The binder covers a mostly helical surface of the late transcription coactivator of phage T4, where hydrophobic side chains lie among charged and polar ones. It is a 75-residue minibinder with three helices, and its second helix makes most of the starting contacts. All structures and binding outcomes here are computed, not measured.

Target sequence: MTQFSLNDIRPVDETGLSEKELSIKKEKDEIAKLLDRQENGFIIEKMVEEFGMSYLEATTAFLEENSIPETQFAKFIPSGIIEKIQSEAIDENLLRPSVVRCEKTNTLDFLL

Starting binder: SPVSKREREELIRRLEEVNRLVRRYFGKSELYRRTRRAILLIEALGGGISERAFREAQEFHRFLVEQVREKIRSQ

A model of the two together, with the target as the first chain:
């Protein structure tokens, strides 16, 4: 009958980390998030290449498949993909048949 | 003149509200996917959204409301 006290030492509180250890962990966590976003970007690029999707279409499909709300995209989608979506919005405006002498501006209608 | 942050956030909220009805009455349809794309595009453009793009998004919202109303009426 010598085993019950051992169960009381199970949790080492994460808050017991030193200030330096917390800083290192925080930095590692941020790097991991960055790498995850980069991997998501590669997946989206592959979708664009393989299926002929727009970046907007591919990114929307990615978010839906992973149950990520569109309003939370910045946590999961790298800025390079976002810049391509923005460029598509501008390029589609310039290519619209009804637009003559159009100023460079973004548009939504053709991408939907 | 640029579209304010308040205006963008309000339109996104309205699109999210109507998209819940789109999901309910049309399921995971092309209309549902179009609405999700619209929300993402407004978010991606952020403060750089043009007045034209914002107006198109408002027109899309009105279109969605009409589609939902027609769907409800036809049931």

Each step applies its swaps to the parent sequence, the best design so far.

## Step 1

Does K28N/A38L/R52Q improve the fit to the target? No, predicted binding worsens. In helix 3, R52Q trades a hydrogen bond to target N93 for contact with N106. Binder L38 settles against target L108 and L112, while position 28 still only grazes target E64. No single swap can be blamed.

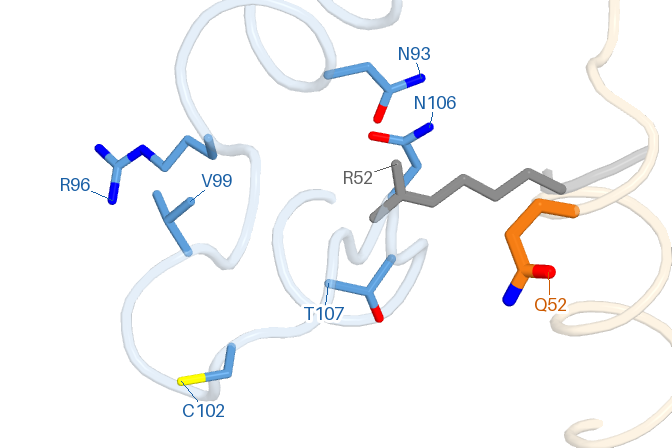
R52Q near target N93, R96 and N106, with the old side chain gray, the new one orange and target residues blue. Only one of the repeated predictions is pictured each time, with dashes for its possible hydrogen bonds; the discussion ignores those that don't recur across predictions.

## Step 2

Does A44I/A53I hurt or help binding? Neither, in the prediction, so the parent stays. Binder I44 keeps its backbone hydrogen bond to target Q86 and reaches the hydrophobic F73, I82 and I85. Binder I53 meets target A89. The added contacts bring no net gain.

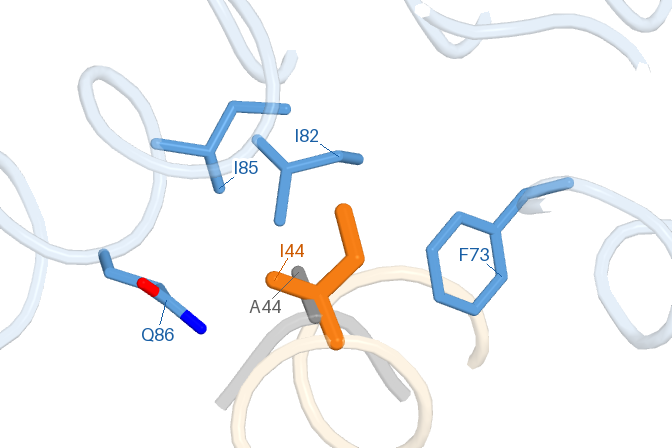
A44I among target F73, I82, I85 and Q86.

## Step 3

Would V18I/E43Q bind less well than the parent sequence? No, it is predicted to bind about as well, and is set aside. The binder shifts, with Q43 still against target T71 and F73 and now hydrogen-bonded to the E70 backbone. Its charge seems dispensable. Binder position 18 makes no lasting contact.

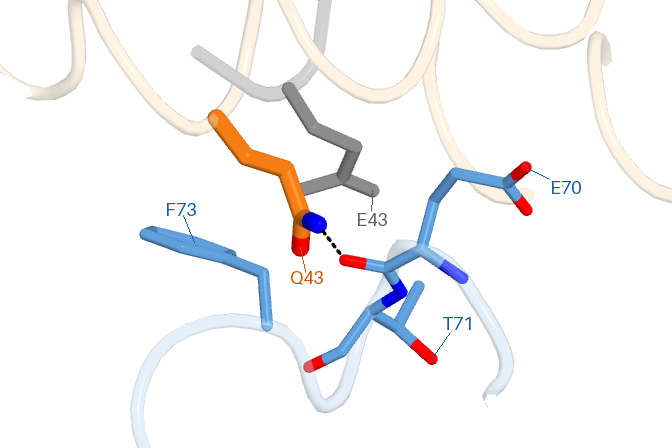
E43Q beside target E70, T71 and F73.

## Step 4

Is the effect of A38Q/R52E on predicted affinity positive, negative or null? Essentially null, so the parent stays. The binder shifts, and neither new side chain holds a contact. Position 52's hydrogen bond to target N93 therefore appears unnecessary.

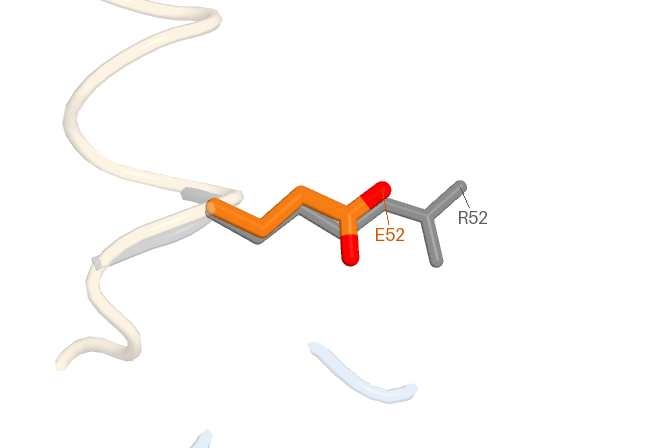
R52E, with the old binder laid onto the new pose and no target residue close enough to draw.

## Step 5

Does R37F/A44M/R52Y improve complementarity? No, predicted binding is far worse. Binder R37 lies along target L56, E57 and T60 in the parent, but the variant cannot be placed reliably, so contacts cannot explain the loss.

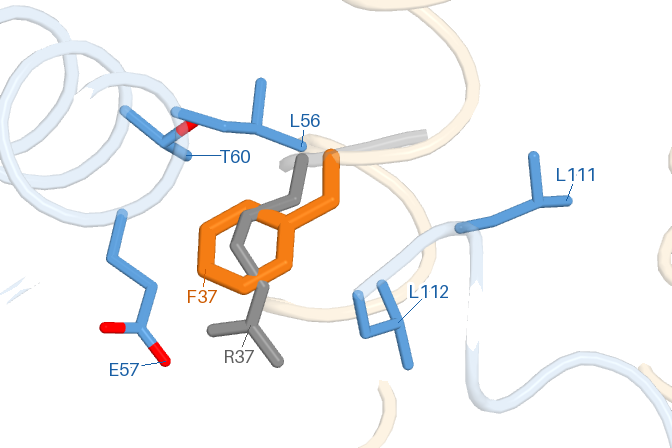
R37F near target L56, E57, T60 and L112.

## Step 6

Does A44V/G48M/A57I hurt or help? It helps predicted binding and becomes the parent sequence. Binder V44 nestles against target F73, I82 and I85. Where glycine has no lasting contact, loop residue M48 touches target Q86 and V99 and pairs backbones with R96. Binder I57 closes on target L108. Extra hydrophobic burial probably contributes, though the swaps share the credit.

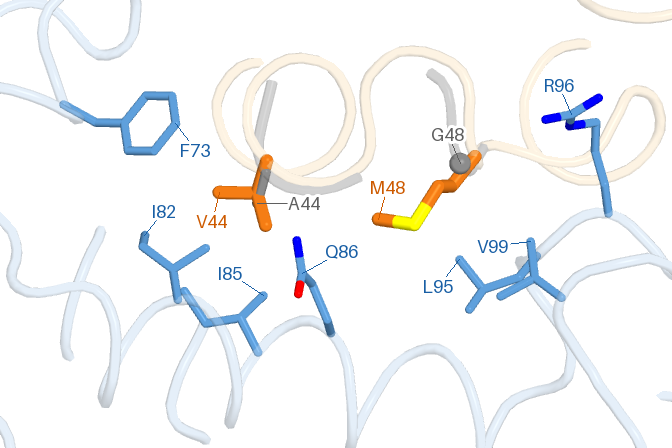
A44V and G48M with target F73, I82, I85, Q86, R96 and V99.

## Step 7

Would I12V/S29N bind less well than its parent? No, it is predicted to bind better, and both swaps are kept. Before and after, binder position 12 only brushes target T71 and position 29 holds no contact, leaving the gain unexplained.

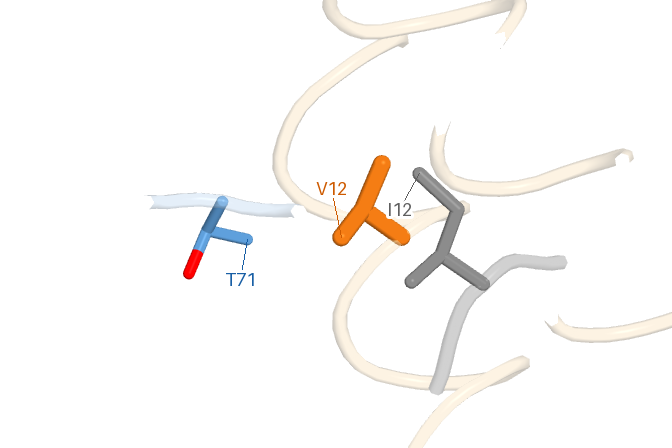
I12V near target T71.

## Step 8

What is the effect of R34W/R36Y on predicted affinity? Strongly negative. Binder Y36 keeps the hydrogen bond to the target's I68 backbone and adds contact with T60 and L63, but cannot form arginine's salt bridge to E70. Binder position 34 stays against target L112. Lost charge or aromatic bulk could be responsible.

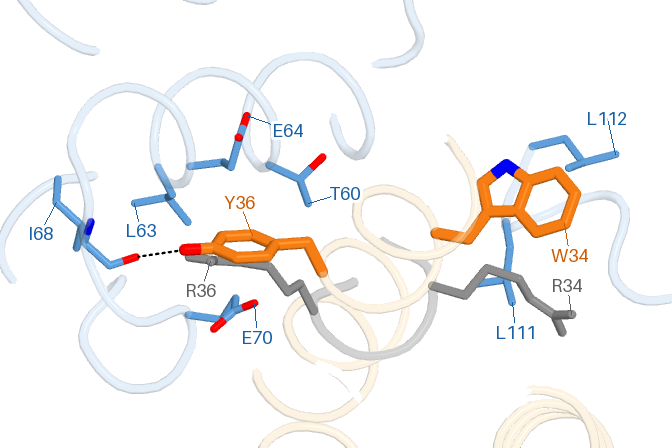
R36Y and R34W with target T60, L63, E70 and L112.

## Step 9

Does L41W/A53Y improve the fit? No, modelled binding worsens. Binder W41 reaches beyond target L56 to I85, E88, A89 and L94, and binder Y53 also leans on L94. However, binder R37 loses target E57 and binder L45 loses target Q86, suggesting that the rings disturb how helix 2 sits.

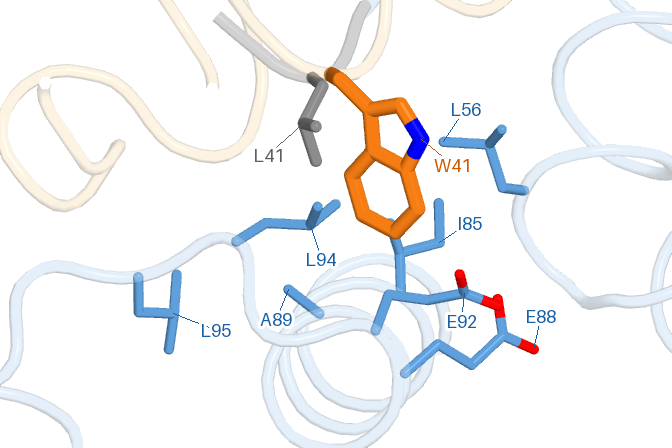
L41W among target L56, I85, E88, A89 and L94.

## Step 10

Does R23K/R69E hurt or help? It helps in the prediction and becomes the parent sequence. These positions, in binder helices 1 and 3, have no lasting target contact before or after, so the interface offers no explanation.

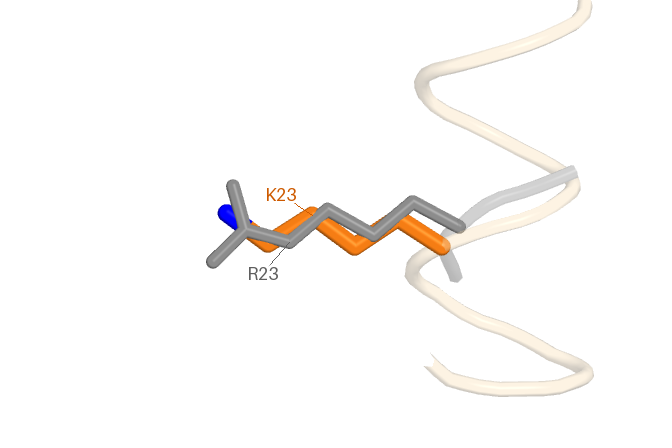
R23K, with no target residue close enough to draw.

## Step 11

Would K28Y/V44M bind less well than its parent? Yes, far less well, by prediction. Binder Y28 gives up a salt bridge to target E64. Binder M44 retains target F73, I82 and I85, but both it and binder L45 lose Q86. Methionine may be too long here, although the lost bridge could also matter.

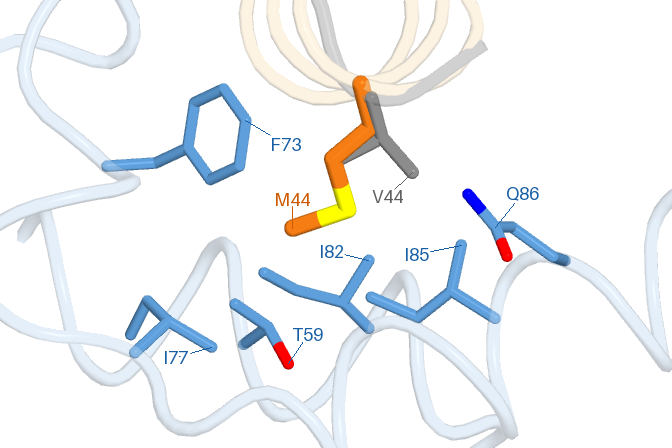
V44M among target F73, I82, I85 and Q86.

## Step 12

Is the predicted effect of L40T/S50D positive, negative or null? About null, and the parent stays. Binder T40 loses much of leucine's hydrophobic contact, including target L63 and F73, but hydrogen-bonds to T60. Binder D50 preserves the backbone pairing with target L94. The binder shifts, and new polar contacts may compensate.

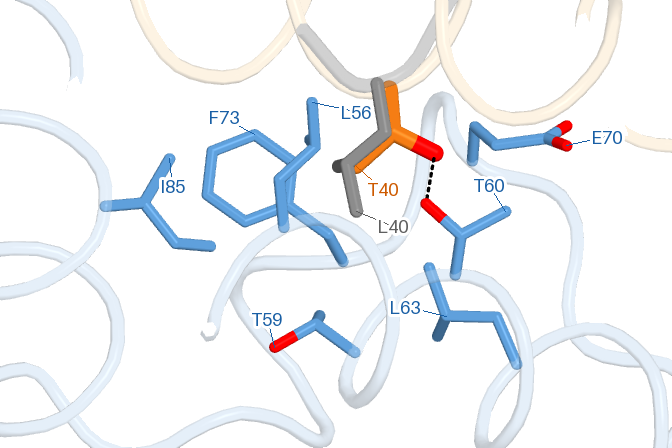
L40T with target L56, T60, L63 and F73.

## Step 13

Does E16N/R36N improve complementarity? No, predicted binding is about unchanged, and neither swap is kept. Binder N36 still touches target E70 but loses the salt bridge, while position 16 still skims target T71. As the pose shifts, binder E56 forms a salt bridge with target R96, perhaps offsetting the loss.

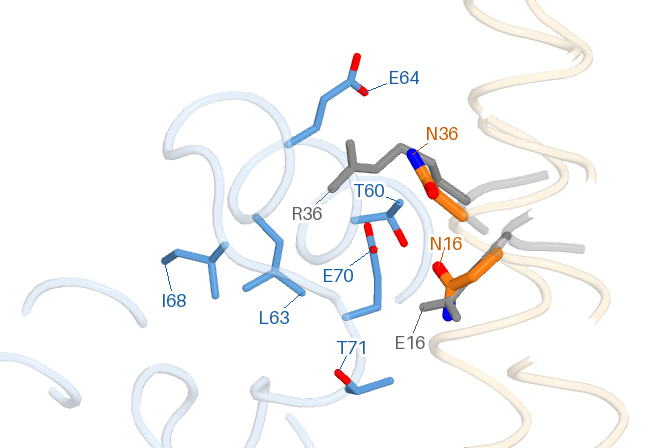
R36N and E16N near target E64, I68, E70 and T71.

## Step 14

Does V12I/F26L hurt or help? Neither, as modelled, so the parent stays. In binder helix 1, position 12 still grazes target T71 and position 26 holds no contact. Restoring isoleucine without evident cost suggests that valine alone does not explain step 7.

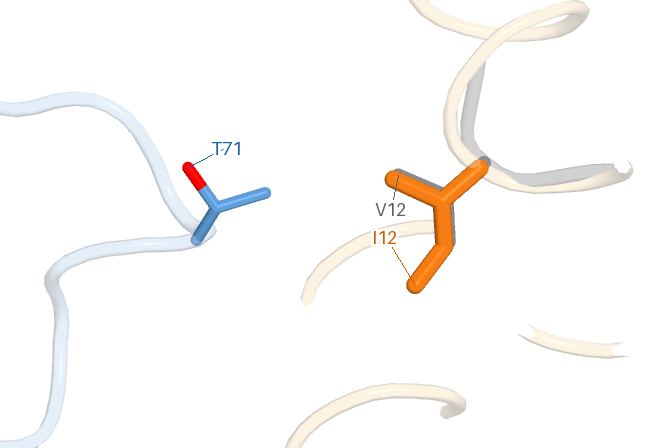
V12I near target T71.

## Step 15

Would P2Y/K28Q bind less well than its parent? No, it is expected to bind about as well, and is not kept. Binder Y2 touches target R96 more lightly than proline does. Binder Q28 replaces the salt bridge to target E64 with a hydrogen bond, which may suffice.

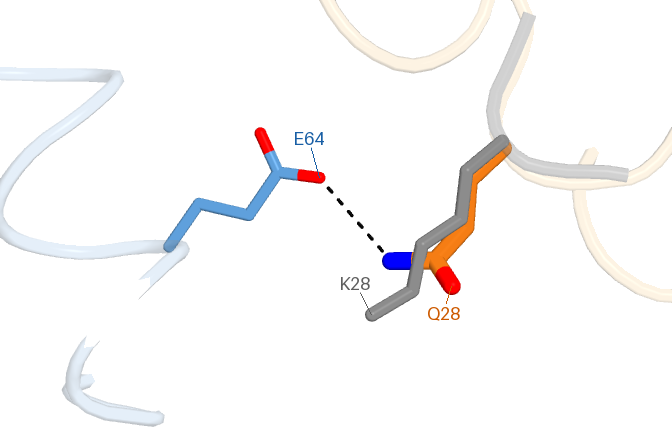
K28Q beside target E64.

## Step 16

What effect does N29S/T35V/L64A have on predicted affinity? Essentially none, so the parent stays. None of these binder positions holds a target contact before or after. Binder R37 and A38 pick up target L111 without apparent benefit.

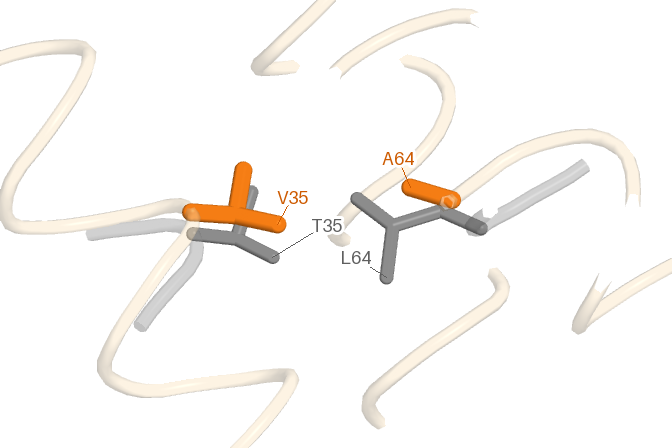
T35V and L64A, with no target residue close enough to draw.

## Step 17

Does V44W/A53V improve the fit? No, predicted binding is far worse. In the parent, binder V44 sits against target F73, I82, I85 and Q86, and binder A53 against target L94. Tryptophan may overfill its site, but without a reliable pose or separate swaps, that remains a guess.

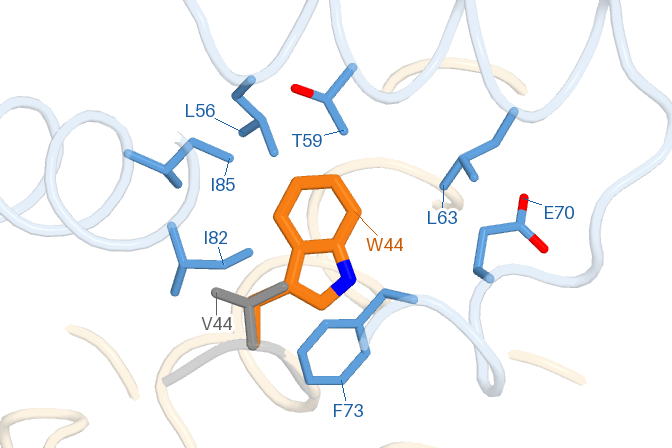
V44W near target F73, I82 and I85, with the old binder laid onto the new pose.

## The resulting binder

The best design carries A44V/G48M/A57I, I12V/S29N and R23K/R69E. It is predicted to bind far better than the start, with a confidently modelled interface.

Final sequence: SPVSKREREELVRRLEEVNRLVKRYFGKNELYRRTRRAILLIEVLGGMISERAFREIQEFHRFLVEQVEEKIRSQ

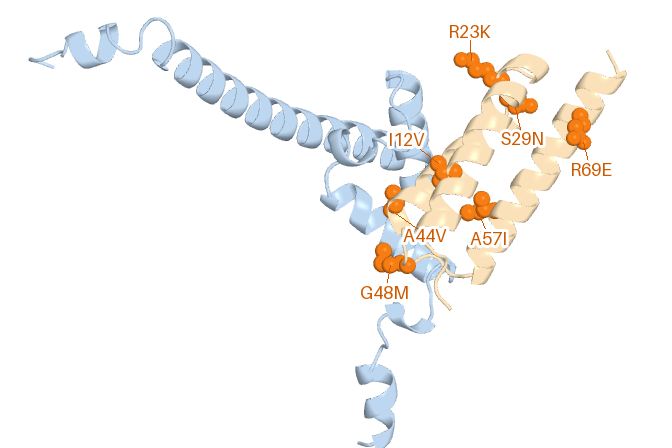
The final complex, with the target pale blue, the binder pale orange and side chains that differ from the start as orange spheres.

## What does this target want from a binder?

The predictions favor moderately sized hydrophobic side chains on helix 2: L40 and L41 near target L56, V44 against target F73, I82 and I85, and L45 against target A89 and L95. Isoleucine at 44 and threonine at 40 appear tolerated. In the following loop, the favored design sets M48 against target Q86 and V99, and its backbone pairs with target L94 and R96.

At the edge, binder K28 and R36 form salt bridges with target E64 and E70, though variants with Q28 or N36 fare about as well.

The predictions discourage methionine or tryptophan at binder position 44, and aromatic swaps at 28, 34, 36, 37, 41, 52 and 53. Each comes with other swaps, so these cautions apply most firmly to the combinations tried.